Client: The target is phosphoglycerate mutase from Bacillus, and the binder is an 85-residue minibinder.

Target sequence: MRISFIRHGRLDSTIEPMTIISFREWMKQYDLGTTVKETPIPIETIEAIESAKLVVTSDQRRAVQSAAELLDSLSFIQNPLFREAEVSTSFYAPKWLKCKPNVWMFIGRTRWIVGYSKEVESYKEVRERARQAANMLHRYALVHGHIALVGHSYFNAMIGTELRAMGWSGSPIFHRKPWGCTTYTFHEAMDGNVLNTKLI

Starting binder: SSDDEDFDELTIEALERALRLLKKAAAEEDEEDRQELLAEVAEIYEKIDSPIRVPNFGKDHIEQLKEAIDMLSEILEDDKERLRQ

Modelled complex:
């Protein structure tokens, strides 16, 4: 059985340093943004989507738009279970301080994993949602054999952690660039006759 | 529960190690050595099953790294005290 994790396509958003106030607005605009169609899609990603018997997406616009570049809208299932983990910005920062968006996300997510989750899902709540997502994907893989998920950089990796705990094989390091594809496999138990004989 | 308490303590200890590496990276003048230190930080986040992407703090972004260190240092010390009570 296989599960292919795909990060949505690239958005045309600024990466220039900005204040915390501008970053909060930047995140809102990111949620409303449109994916860039001129980004090349890796062959591995195309192959994973084409070979999958079921394609599932986050219901966030950027994930749906990405799947729709390759598939008819009736050919994939949207589910809010696969939404990205929100970045908390409920912390003080000097109003004159400018950081790139990924630096603000780094600060916010680091605070978040130690319990600072005002106005967003907590780290613990997101871990539980990732368990639920992993269980759903495992059940789909039992029925369909190969599942593709078009989702998000951080949450996909959290699902991967839960799947590895369930016995799935795959890299803990995801391909997190736009359209990046990471495939997990579930191996049936090895034939005990071969492994339980004198070879040990 | 006890699982939550154990996770929080291990997470705080791991983040303190990451913060020490970030401080070394901010003081490092050689770009390749700085990136190696940042890669060690990324490994710490991976080991605590928290897939936070560590920014690529290149030569032109050292001031942002220093500001991040300052903000994280204050927050992490406060959280450590609260979590141990």
């Amino acid at each position: 059985m296989r599960i292919s994790f795909i990060r949505h396509g690239r958005l045309d958003s600024t990466i220039e340093p900005m204040t915390i106030i501008s970053f909060r607005e930047w995140m809102k605009q990111y949620d409303l943004g449109t994916t860039v169609k001129e980004t090349p899609i890796p062959i591995e990603t195309i192959e994973a989507i084409e070979s999958a018997k079921l394609v599932v997406t986050s219901d966030q616009r950027r994930a749906v738009q990405s799947a729709a570049e390759l598939l008819d809208s009736l050919s994939f299932i949207q589910n809010p279970l696969f939404r990205e983990a929100e970045v908390s910005t409920s912390f003080y920062a000097p109003k004159w301080l400018k950081c790139k968006p990924n630096v603000w996300m780094f600060i916010g997510r680091t605070r978040w994993i130690v319990g600072y989750s005002k106005e967003v899902e907590s780290y613990k709540e997101v871990r539980e949602r990732a368990r639920q997502a992993a269980n759903m994907l495992h059940r789909y893989a039992l029925v369909h054999g190969h599942i593709a998920l078009v989702g998000h950089s951080y949450f996909n990796a959290m699902i991967g952690t839960e799947l590895r705990a369930m016995g799935w094989s795959g890299s803990p390091i995801f391909h997190r660039k736009p359209w990046g594809c990471t495939t997990y496999t579930f191996h049936e138990a090895m034939d005990g006759n071969v492994l339980n004989t004198k070879l040990i | 529960s006890s699982d939550d308490e154990d996770f929080d303590e291990l997470t705080i200890e791991a983040l303190e190690r990451a913060l020490r590496l970030l401080k070394k990276a901010a003081a490092e003048e050689d770009e390749e050595d700085r990136q190696e230190l940042l890669a060690e930080v990324a490994e710490i986040y991976e080991k605590i099953d928290s897939p936070i992407r560590v920014p690529n703090f290149g030569k032109d972004h050292i001031e942002q790294l220093k500001e991040a260190i300052d903000m994280l240092s204050e927050i992490l010390e406060d959280d450590k005290e609260r979590l141990r009570q």

What is the site like?

Consultant: It is mostly helical. The target's Phe106, Ile107, Thr110 and Ile113 form a largely nonpolar surface, and the site also includes Tyr123, Tyr154 and several lysines and arginines. The binder meets it with three helices and a loop. All the structures and outcomes here are computed predictions about that interface, not measurements.

Client: Each step edits the baseline, the best binder so far. What happens with leucine 72 to tyrosine?

Consultant: Computed binding goes down sharply. Leu72, in the binder's third helix, rests against the target's Phe106, Ile107 and Thr110. With tyrosine, the model cannot place the binder reliably, perhaps because the ring is too bulky.

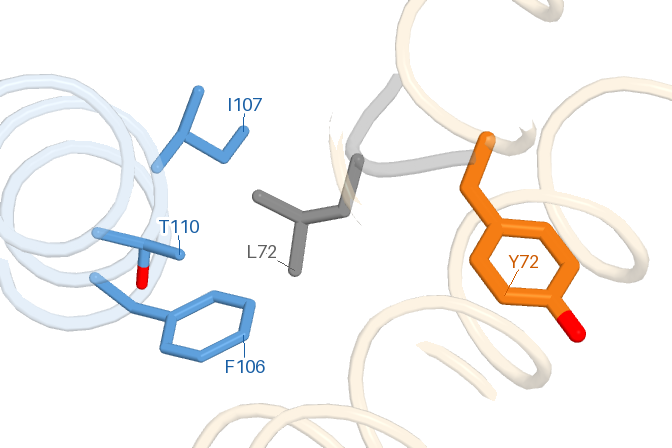
Leucine 72 to tyrosine, with the old side chain gray, the new one orange, and the target's Phe106, Ile107 and Thr110 blue. These views use one predicted model apiece and draw its polar contacts as dashes; the text goes by what most predictions agree on, which may be fewer bonds.

Client: And leucine 72 to alanine?

Consultant: That binder is far less likely to bind, by the model, and has no dependable pose. Alanine is nonpolar but probably too short to fill the space leucine occupies.

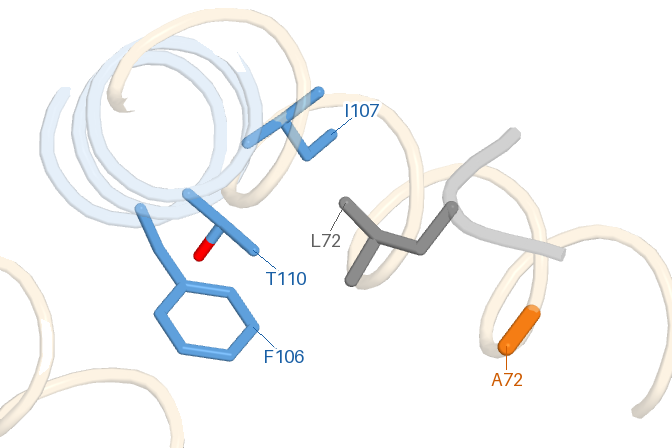
Leucine 72 to alanine, overlaid on the baseline pose beside the target's Phe106, Ile107 and Thr110.

Client: What about leucine 72 to aspartate?

Consultant: Computed binding falls steeply, and the placement is again uncertain. Aspartate would bury a charge against nonpolar groups. Together, these edits suggest that the position needs both leucine's size and its hydrophobicity.

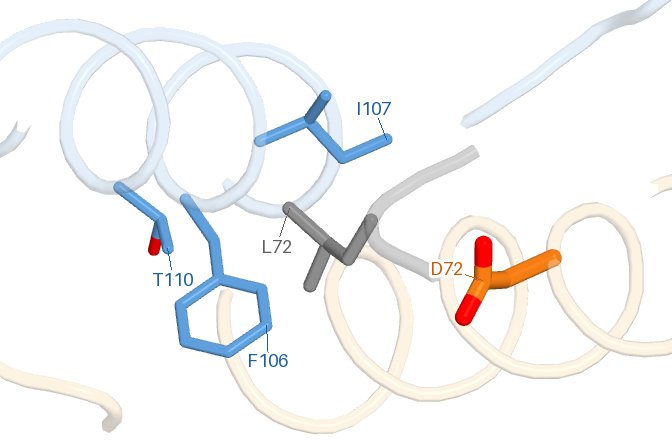
Leucine 72 to aspartate, overlaid on the baseline pose beside the target's Phe106, Ile107 and Thr110.

Client: How does serine 50 to glycine fare?

Consultant: By the model, it is much less likely to bind. Ser50, in the binder's loop, touches the target's Ile113 and hydrogen-bonds to its Tyr154. Glycine has no hydroxyl and is more flexible, either of which may explain why no trustworthy pose emerges.

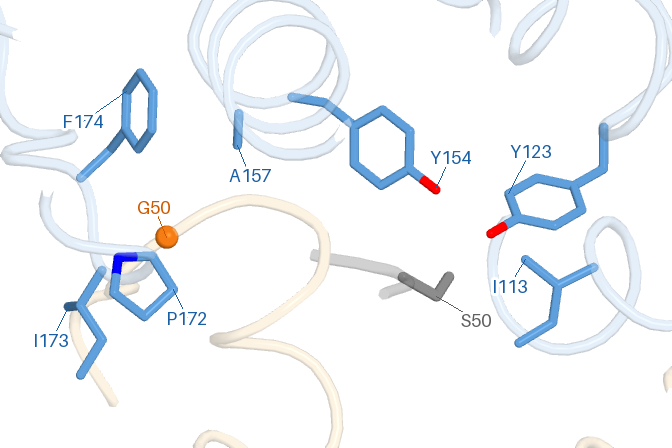
Serine 50 to glycine, overlaid on the baseline pose near the target's Ile113, Tyr123 and Tyr154.

Client: And isoleucine 52 to proline?

Consultant: Computed binding goes down. The binder's Ile52 nestles among the target's Phe106, Arg109 and Ile113, whereas proline meets the target's Tyr123 in a different pose. Its ring may restrict the loop and fill the original space poorly.

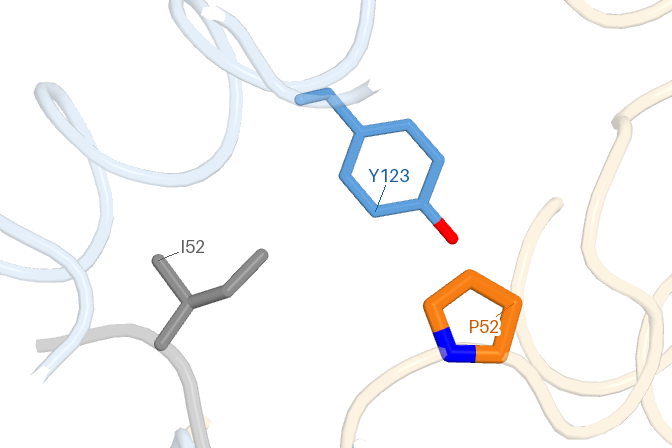
Isoleucine 52 to proline, with the binders superimposed, near the target's Tyr123.

Client: What does aspartate 49 to glycine do?

Consultant: Computed binding goes up, and this becomes the baseline. The loop residue Asp49 lies against the target's Thr161 and makes a backbone hydrogen bond to its Tyr123. Glycine only grazes those residues and the target's Met158, but the binder's Val54 gains contact with the target's Phe106. Removing the side chain may let the loop settle better.

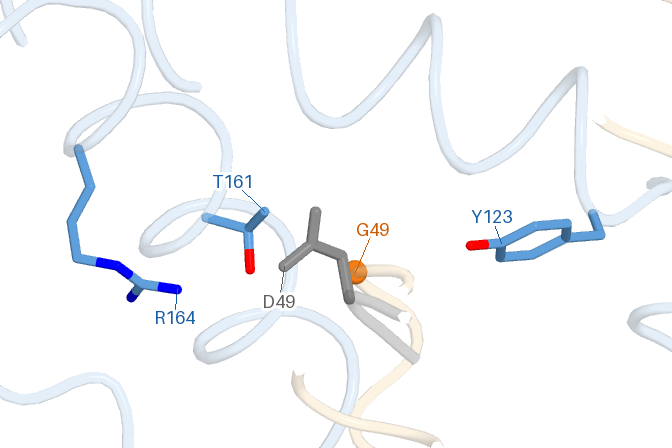
Aspartate 49 to glycine, near the target's Tyr123, Thr161 and Arg164.

Client: What about phenylalanine 7 to glutamate?

Consultant: The model makes it more likely to bind, so the edit is kept. Phe7, in the binder's first helix, leans on the target's Tyr123 and Lys124. Glutamate instead forms a salt bridge with the target's Arg127, which plausibly suits this positive patch better. Elsewhere, binder Glu46 pairs with target Arg164, binder Leu15 reaches target Val114, and binder Asp79 hydrogen-bonds to target Tyr116.

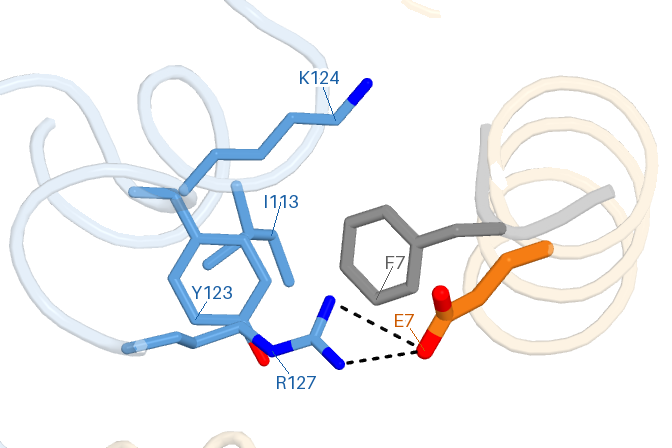
Phenylalanine 7 to glutamate, with the target's Ile113, Tyr123, Lys124 and Arg127.

Client: And glutamate 67 to histidine?

Consultant: Computed binding drops. Glu67, in the binder's third helix, lies against the target's Leu97. Histidine hydrogen-bonds to the target's Tyr123 and Thr161 and touches its Met158, but these contacts belong to a different pose, so they do not simply add to the existing interface.

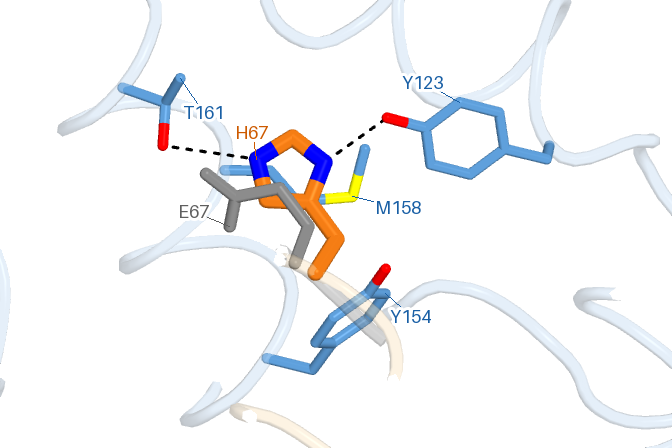
Glutamate 67 to histidine, with the binders superimposed, near the target's Tyr123, Tyr154, Met158 and Thr161.

Client: What comes of aspartate 30 to glycine?

Consultant: It is far less likely to bind, by the model. Neither residue at this binder loop position keeps any regular contact with the target, yet the pose shifts and the binder's Leu15 loses the target's Thr110, Ile113 and Val114. Local contacts do not explain this, though glycine might loosen the binder's fold.

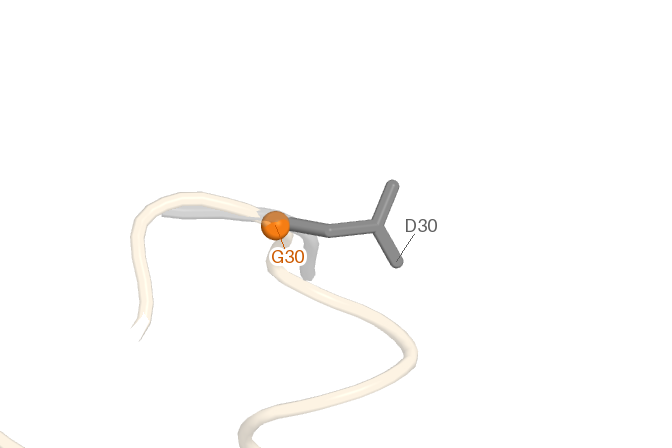
Aspartate 30 to glycine, with the binders superimposed and no target residue near enough to draw.

Client: How about glutamate 67 to leucine?

Consultant: Computed binding goes down a long way. The binder again sits differently, with leucine against the target's Tyr154 and Ala157 instead of its Leu97. Since both replacements change the pose, glutamate may help by disfavoring other arrangements.

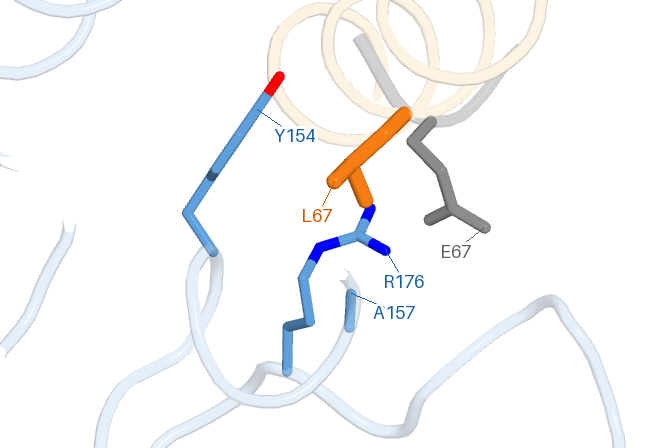
Glutamate 67 to leucine, with the binders superimposed, near the target's Tyr154, Ala157 and Arg176.

Client: And isoleucine 52 to leucine?

Consultant: The model finds it much less likely to bind. Leucine keeps the target's Phe106 and Arg109 but trades its Ile113 for Tyr154. Binder Leu15 also loses target Ile113 and Val114, and binder Leu72 loses target Phe106. Leucine differs from isoleucine only in branching, so, as with proline, shape seems to matter.

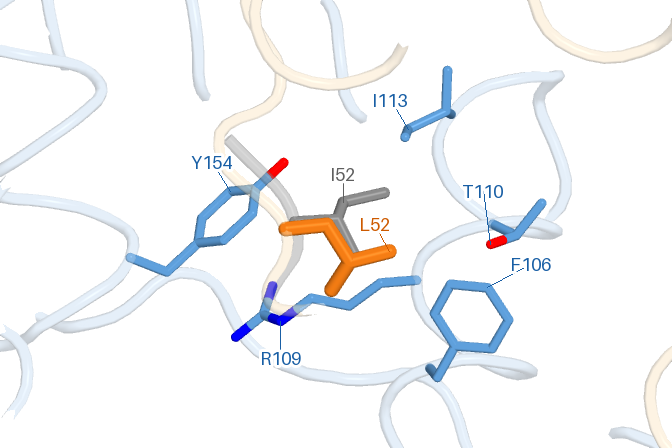
Isoleucine 52 to leucine, among the target's Phe106, Arg109, Thr110, Ile113 and Tyr154.

Client: What happens with histidine 61 to aspartate?

Consultant: Computed binding rises, and the edit joins the baseline. His61, in the binder's third helix, touches and hydrogen-bonds to the target's Lys100. Aspartate makes a salt bridge with that lysine, and the charge pairing probably accounts for the gain. Meanwhile, binder Tyr45 gains packing against target Thr110, and binder Leu15 loses target Val114.

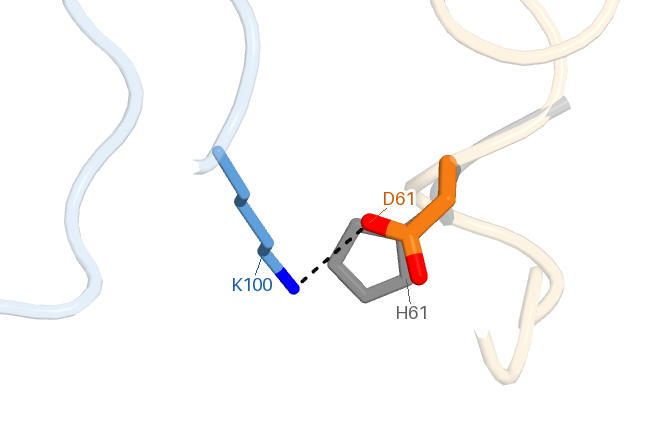
Histidine 61 to aspartate, beside the target's Lys100.

Client: And tyrosine 45 to serine?

Consultant: Computed binding falls heavily. Tyr45, in the binder's second helix, covers the target's Phe106, Thr110 and Ile113 and hydrogen-bonds to that threonine. Serine makes no lasting contact, presumably because its hydroxyl cannot reach. Binder Thr11 picks up target Ile113, but the binder's Leu15, Gly49 and Pro51 lose contacts, and its Arg53 nears the target's like-charged Arg176.

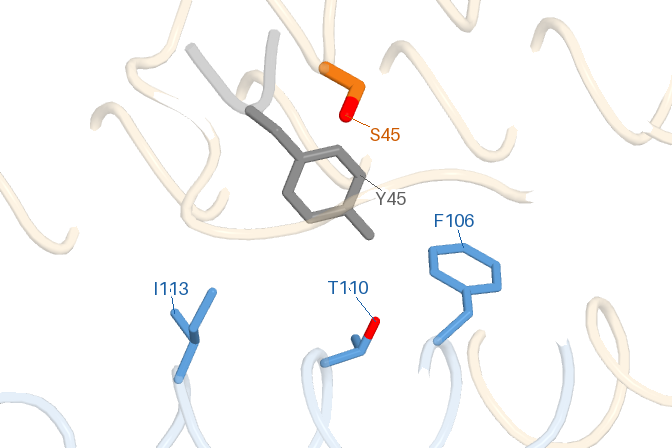
Tyrosine 45 to serine, with the target's Phe106, Thr110 and Ile113.

Client: What does methionine 71 to tryptophan do?

Consultant: It leaves the design less likely to bind, by the model. Met71, in the binder's third helix, sits against the target's Trp104 and Ile107. Tryptophan keeps Ile107 and reaches the target's Phe91, Tyr92 and Ala93, but gives up Trp104. A flexible chain may fit here better than a broad, rigid ring.

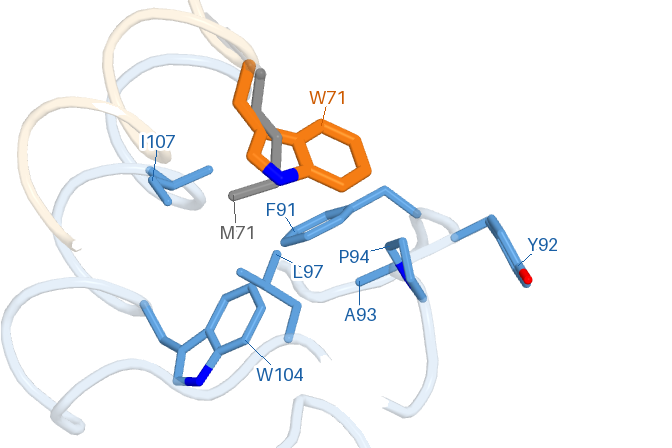
Methionine 71 to tryptophan, near the target's Phe91, Tyr92, Ala93, Trp104 and Ile107.

Client: How about proline 51 to isoleucine?

Consultant: Computed binding goes down greatly. The binder's Pro51 fits against the target's Tyr154, Ala157 and Met158, and its backbone hydrogen-bonds to the target's Arg176. Isoleucine holds no consistent contact, the pose shifts, and the binder's Tyr45, Gly49 and Ser50 lose contacts too. Proline's rigidity probably helps shape the loop.

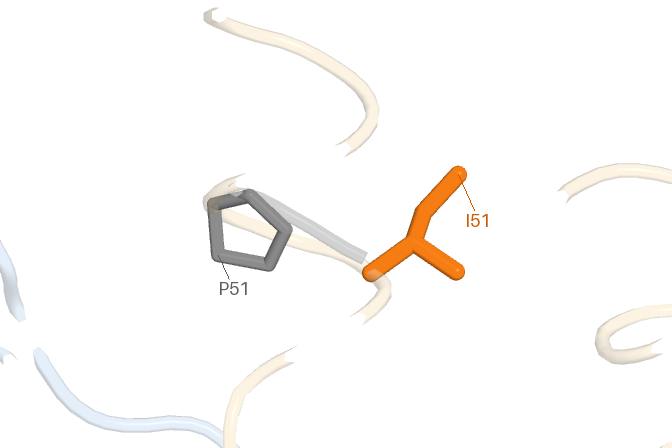
Proline 51 to isoleucine, with the binders superimposed and no target residue near enough to draw.

Client: Which design comes out best overall?

Consultant: The one combining aspartate 49 to glycine, phenylalanine 7 to glutamate and histidine 61 to aspartate. By the model, it is far more likely to bind than the starting binder, and its interface is predicted with confidence.

Final binder: SSDDEDEDELTIEALERALRLLKKAAAEEDEEDRQELLAEVAEIYEKIGSPIRVPNFGKDDIEQLKEAIDMLSEILEDDKERLRQ

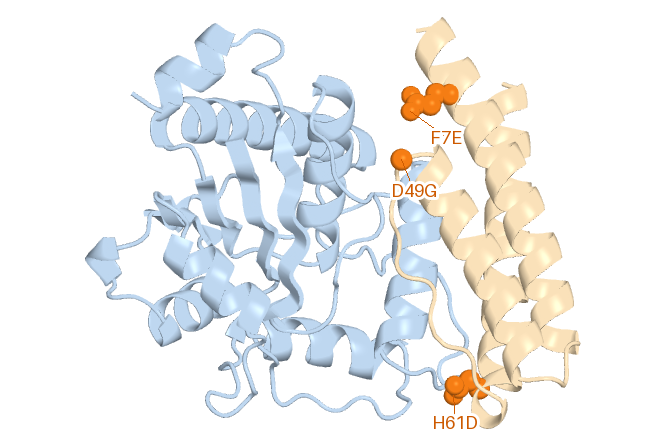
The whole final complex, with the target pale blue, the binder pale orange, and side chains that differ from the start as orange spheres.

Client: So what does this target want from a binder?

Consultant: The predictions favor a closely fitted nonpolar center over the target's Phe106, Ile107, Thr110 and Ile113. On the binder, that means a medium aliphatic Leu72, a beta-branched Ile52 and an aromatic, hydrogen-bonding Tyr45, with flexible Met71 alongside. In the loop, they favor small Gly49, the hydroxyl of Ser50 and rigid Pro51. Around that center, they favor acidic side chains at binder positions 7 and 61, facing the target's Arg127 and Lys100.

They disfavor shrinking, enlarging, rebranching or charging the central side chains. They also favor keeping the binder's Glu67 and Asp30, whose replacements move the pose even though Asp30 has no stable contact with the target.